Side-chain swaps in a minibinder against a PaaI family thioesterase

The target is a bacterial PaaI family thioesterase.

Target sequence: MSDELLREITSRLPNESNIDIPPRVFVDMEGEYIEYIEGKSLTARFPVKERYQNPLRAMQGGMIVAAMDNTFGPLSYMVAPPSVTTHIDATYIRPVTARDRFIDVTATVVEITKNMLHMRAEVRNPKGELVAISQLINYFVKPS

Starting binder sequence: SRQRDYVKMAEAMTRNLLKYYGGTEPGEILEEYVELIANSPDYKEIFNDFFGYDFRLRLELMLQ

In silico complex, binder last:
């Protein structure tokens, strides 16, 4: 049974009560990874939640940035040294409404230099229409 | 499949982070998590509980 095996593996880890890790935004947004192209790109799908919308029923731009940032993060762990984000931008192209039901964020590696990881993202609605684009820059950190 | 993509992501994170932290431990534990992801209908929850942002911190703690 997967629960029994998971409990056994978890018991061999450091006591998780010693770690004060806040809830993950990706899980709170109910994100789901739907495609990984090895070394190149990651696509995550996020439902459009009513609580993310303004009174005009458009998804708040900051929540679209949160979706993008939570797609950039995992991709960076797969392709590059540990890093921290120093720049993220967003250009909003189309509104996201409740009719859209979800958005798909595709993050793509642009370039890895000596000190920095450059990535971009495109956000699309279910019709495949572009709703936002982004460029992100991460700076590498020293291993501890 | 989507589940197979989760397996690939877990393997890539494991390989990449272990490389930069210089260890082959905890390879056995990580292999068990990858196998759980490959074989469980709950693979998304298992991945989210262990890999991603929390994985870097968990790995650093295991290597101390």

All structures and outcomes here are computed, so each verdict rests on a prediction and not on a measurement.

1. The first mutant combines A12E, K44Q and E60Q. In the binder, Ala12 of helix 1 rests against target Met78, Lys44 of helix 3 forms a salt bridge with target Glu32, and Glu60 has no steady partner. The combination is predicted to be severely damaging, and the starting sequence remains the working design. No reliable bound arrangement emerges. A charge pressed against methionine or the lost salt bridge could be responsible, but the swaps cannot be separated.

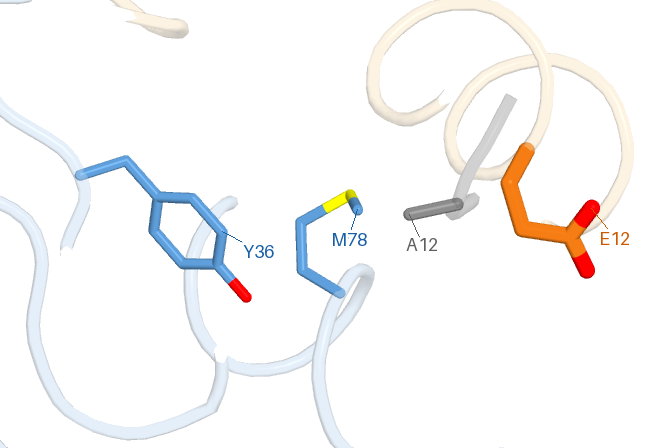
A12E beside target Tyr36 and Met78, with the old side chain gray, the new one orange and target residues blue. Each close-up shows one of several predicted models, with close polar atoms joined by dashes; the discussion ignores those that don't recur across predictions.

2. N16R replaces a helix 1 asparagine that hydrogen-bonds to the backbone of target Tyr77 and Ala80 and touches Met78. This mutant is predicted to bind worse and is set aside. Its placement on the target is uncertain; arginine is probably too long to reproduce the short amide's bonds.

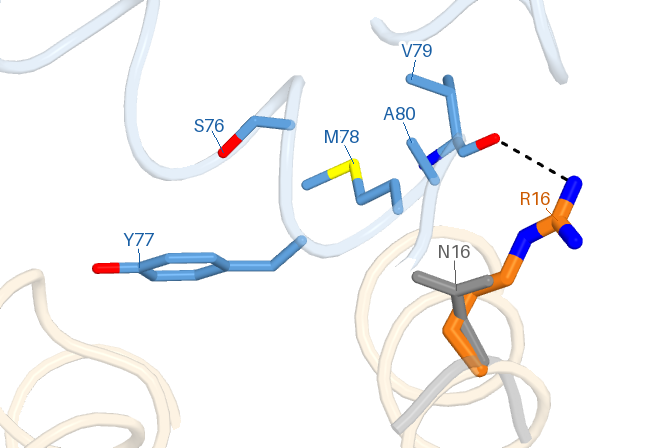
N16R near target residues Ser76 to Ala80.

3. N16L, D42A and L61E together alter that asparagine, a loop aspartate near the like charge of target Asp3, and a helix 3 leucine touching target Ile19. The mutant scores far below the working design. Without a dependable complex to inspect, one can only infer that any relief of repulsion is outweighed by losses elsewhere.

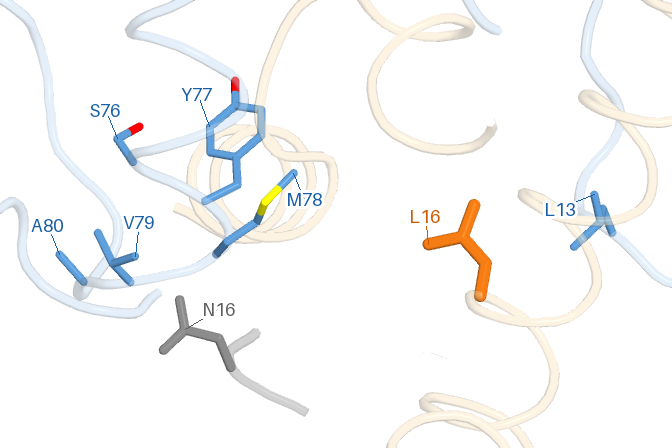
N16L laid onto the earlier design's pose, with target Leu13 and Ser76 to Ala80.

4. N16L now comes alone, removing the amide that bonds to the target backbone. It is predicted to be severely damaging, again with no convincing placement. This swap could therefore account for the previous result by itself. Leucine is close to asparagine in size, which suggests that the missing hydrogen bonds are what matter.

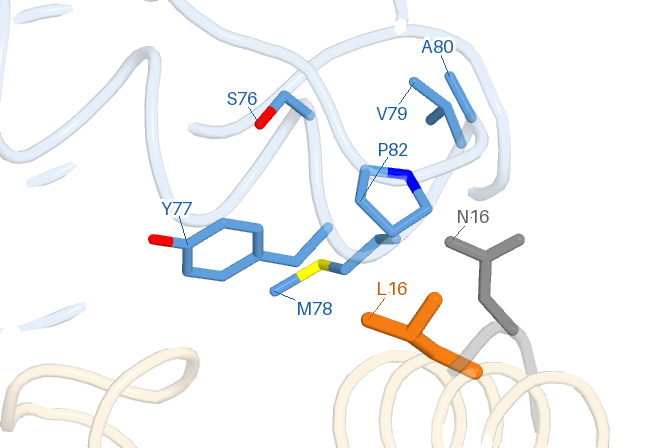
N16L with target Ser76 to Ala80 and Pro82.

5. R2K, N16F and Y20I all lie in helix 1. Besides the backbone bonds of binder Asn16, they affect Arg2, which pairs with target Glu32 and touches Ile34, and binder Tyr20, which lies against target Pro81 and Pro82. Predicted binding is far worse, and the complex is poorly defined. Loss of the asparagine is a likely cause, although the other swaps may contribute.

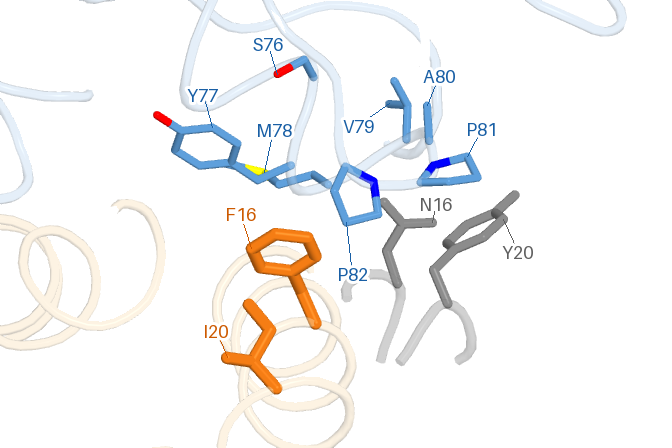
N16F and Y20I along target residues Ser76 to Pro82.

6. F51Y adds a hydroxyl to a helix 3 ring that has no consistent target contact. The swap is predicted to be advantageous and enters the working design. The binder shifts, and its Tyr51 nestles among target Pro22, Pro23, Pro74 and Tyr77. Binder Arg58 and Met62 reach target Tyr77 and Pro82, respectively, while contacts with target Leu6, Leu13 and Ile19 are lost. The more polar ring may favor this new seating, though no hydrogen bond from it is evident.

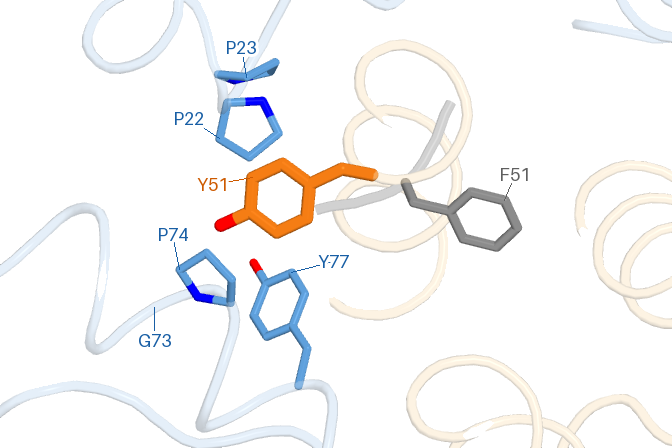
F51Y among target Pro22, Pro23, Gly73, Pro74 and Tyr77.

7. R58V shortens a helix 3 residue that lies against target Tyr77 and Pro82 and bonds to the backbone of Tyr77 and Ala80. The change is predicted to be tolerated, but is not carried forward. Valine keeps both packing contacts, so the arginine's hydrogen bonds seem to add little here.

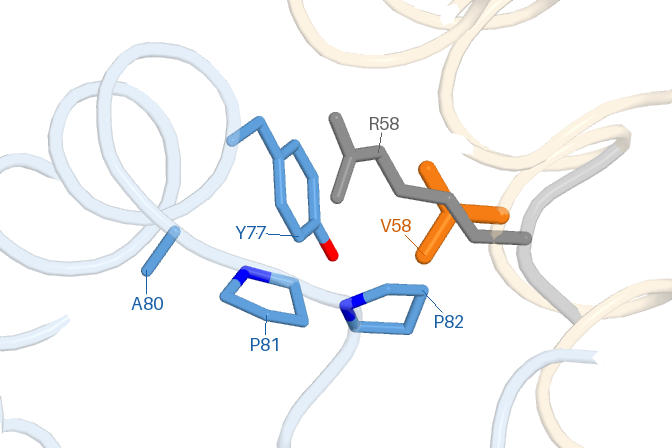
R58V with target Tyr77, Ala80, Pro81 and Pro82.

8. D5Q changes a helix 1 aspartate that now only grazes target Ile34, Glu35 and Tyr36. The mutant scores far above the working design and replaces it. Binder Gln5 packs against target Glu35 and hydrogen-bonds to the backbone of Tyr36, a residue with which binder Lys8 and Ala12 also gain contacts. A longer, neutral side chain plausibly reaches this strand without being repelled by its glutamate.

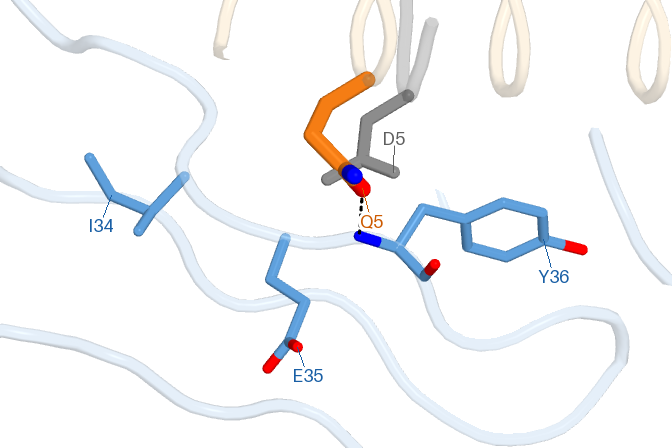
D5Q beside target Ile34, Glu35 and Tyr36.

9. Q64F places an aromatic ring at the binder's C-terminus, where glutamine only brushes target Pro143. Predicted binding is essentially unchanged, and glutamine stays. The phenylalanine finds no lasting partner, perhaps because the chain end is mobile.

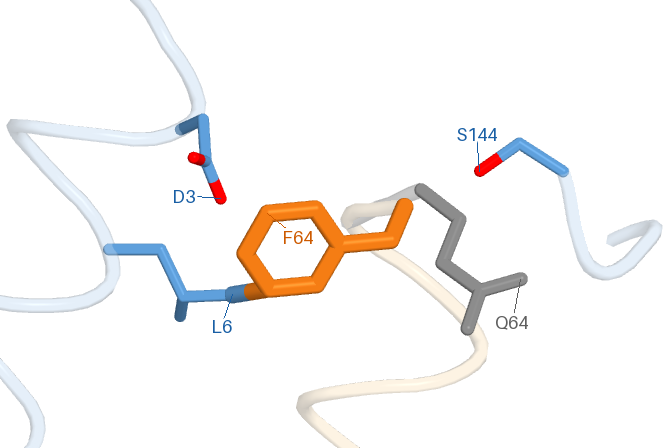
Q64F with target Asp3, Leu6 and Ser144, the old binder laid onto the new pose.

10. Q5G, M13L and R58I change the glutamine bonded to target Tyr36, a helix 1 methionine touching target Pro74, Tyr77 and Met78, and the arginine beside target Tyr77 and Pro82. Together they are predicted to be damaging and are dropped. In a shifted complex, the glycine has no steady contact, the leucine misses target Pro74, and the isoleucine moves to target Leu13. Given the benefit of D5Q, losing the hold on the strand is a reasonable, though unisolated, explanation.

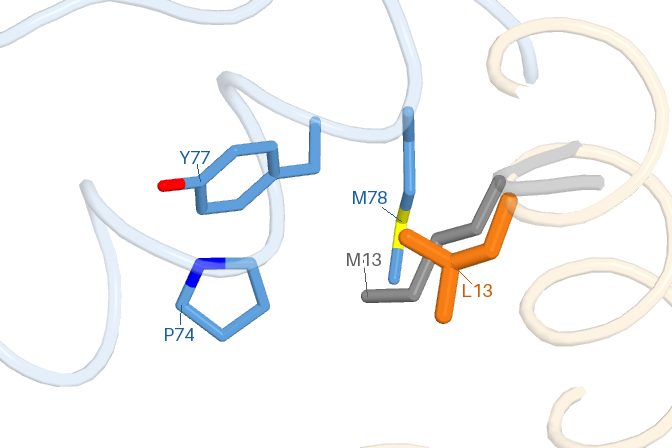
M13L against target Pro74, Tyr77 and Met78.

11. D54V replaces a helix 3 aspartate that scarcely reaches target Tyr77. This mutant is predicted to bind far better and becomes the working design. The valine packs against that tyrosine, binder Asn48 gains contact with target Val27, and binder Arg58 trades its backbone bond to target Tyr77 for one to Pro81. A small hydrocarbon probably suits the aromatic surface better than a carboxylate, which is costly to withdraw from water.

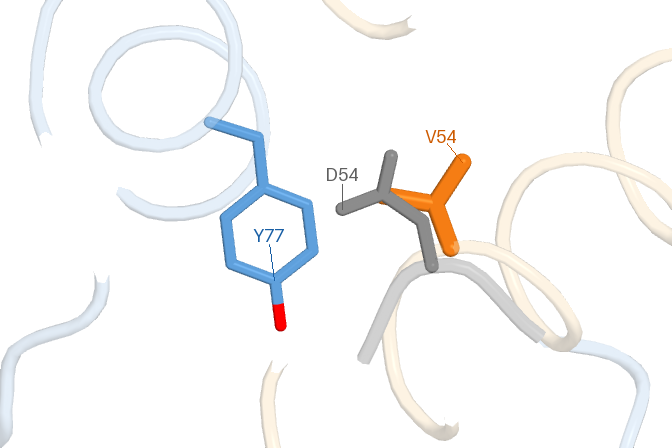
D54V next to target Tyr77.

12. Y6H, N48D and R58P come together. Binder Tyr6 touches target Tyr33 and bonds to its backbone, binder Asn48 meets target Pro23 and Val27, and binder Arg58 engages target Tyr77 and the loop from Ala80 to Pro82. The result scores below the working design. As the binder shifts, the histidine keeps its packing but lacks the hydrogen bond, the aspartate retains only target Val27, and the proline has no stable contact. Proline may also distort helix 3, but no single swap can be blamed.

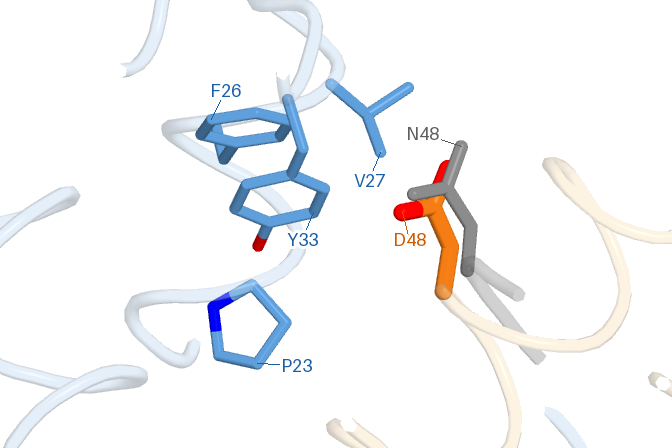
N48D with target Pro23, Phe26, Val27 and Tyr33.

13. The next swaps are M9Q, E32R and R58N. Binder Met9 sits among target Tyr33, Tyr36, Leu42 and Met78; binder Glu32, in helix 2, pairs with target Arg12; and binder Arg58 bonds to the target loop. The mutant is predicted to bind worse and is discarded. Glutamine keeps the methionine's neighbors, the salt bridge disappears, and asparagine packs without the backbone bonds. Either a polar amide in a hydrophobic site or the charge reversal could explain the decline.

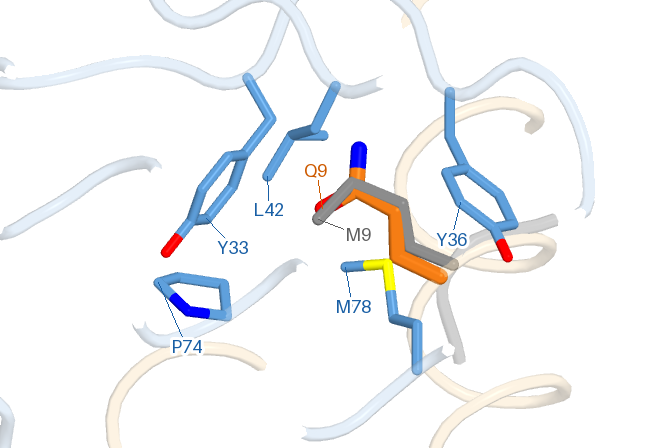
M9Q among target Tyr33, Tyr36, Leu42, Pro74 and Met78.

14. E32D shortens the binder glutamate paired with target Arg12. It scores level with the working design and is not adopted. Aspartate preserves the salt bridge and also touches target Ile9, suggesting that either acid serves here.

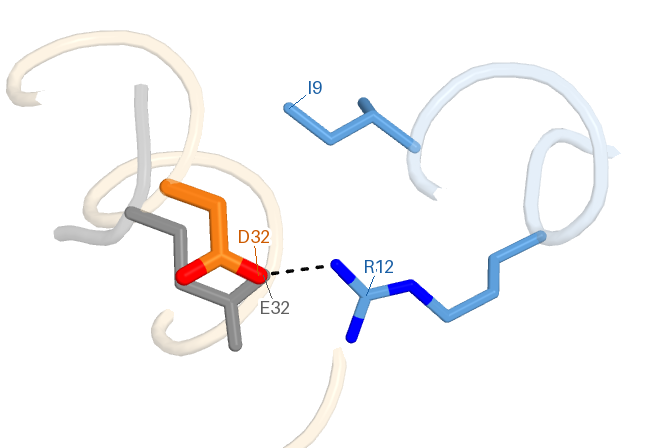
E32D with target Ile9 and Arg12.

15. R56K exchanges a helix 3 arginine resting on target Pro14 for another basic residue. The swap is predicted to be tolerated, and the working design stays as it is. Lysine merely skims target Asn15, Glu16 and Ser17, so the proline contact appears dispensable.

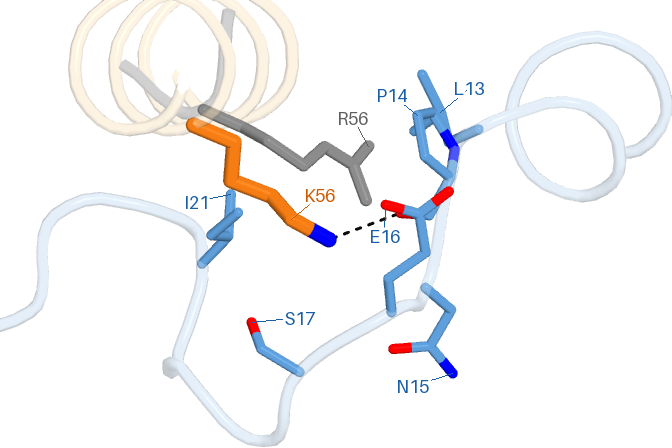
R56K near target Leu13 to Ser17 and Ile21.

16. V54W enlarges the binder valine that lies against target Tyr77. The larger residue is predicted to be damaging, so valine is retained. Tryptophan still meets the tyrosine, but binder Met13 loses target Pro74 and binder Asn48 loses target Val27. Its bulk probably disturbs the surrounding fit.

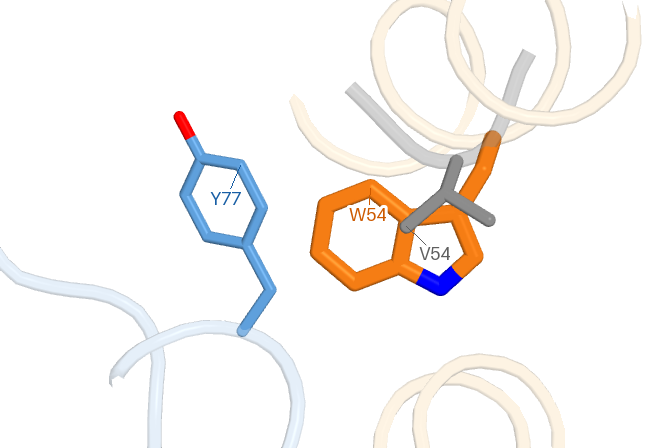
V54W beside target Tyr77.

17. F55A, R56S and L63Q alter binder helix 3, where the phenylalanine touches target Tyr77, the arginine touches target Pro14, and the leucine has no regular partner. The set is predicted to be advantageous and is kept. Alanine still contacts target Tyr77, serine hydrogen-bonds to target Asp20, and glutamine remains unengaged. Reduced bulk and the new bond may both help, but the gain belongs to the three swaps jointly.

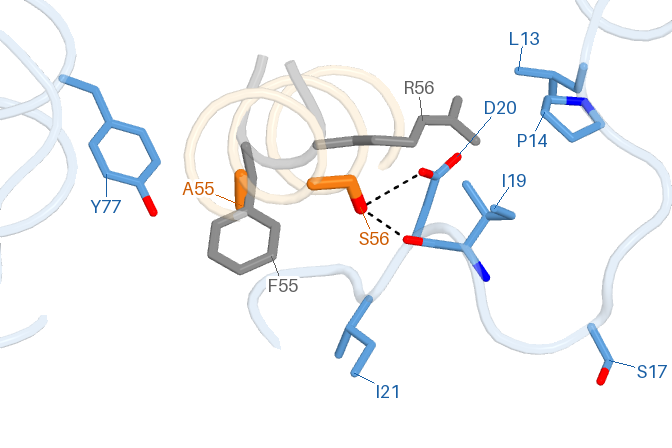
R56S and F55A with target residues including Pro14, Asp20 and Tyr77.

The best design overall carries D5Q, F51Y, D54V, F55A, R56S and L63Q. Its interface is modelled with confidence, and it is predicted to bind far better than the starting binder.

Final sequence: SRQRQYVKMAEAMTRNLLKYYGGTEPGEILEEYVELIANSPDYKEIFNDFYGYVASLRLELMQQ

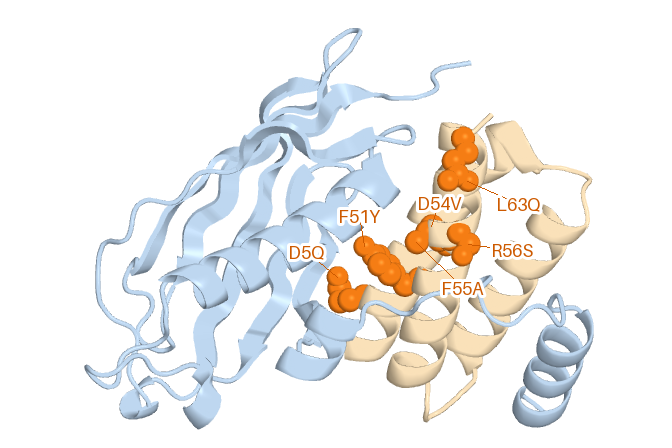
The whole final complex, with the target pale blue, the binder pale orange and side chains that differ from the start as orange spheres.

The predictions favor a binder that holds the target's backbone with neutral amides and covers the surface around target Tyr77 and Met78 with well-fitted, largely nonpolar groups. In binder helix 1, this means glutamine at position 5 for the backbone of target Tyr36, and asparagine at 16 for the backbone around target Tyr77. Binder Met9, Ala12 and Met13 supply the packing between them, although their swaps appear only in combinations.

In helix 3, the predictions favor tyrosine at 51 and a compact hydrophobic residue such as valine at 54, with alanine at 55, serine at 56 and glutamine at 63 supported as a group. Binder position 58 accepts arginine or valine, and position 32 in helix 2 accepts either acid opposite target Arg12. The clearest things to avoid are replacing binder Asn16 with leucine or arginine, leaving aspartate at 5 or 54, and crowding position 54 with tryptophan.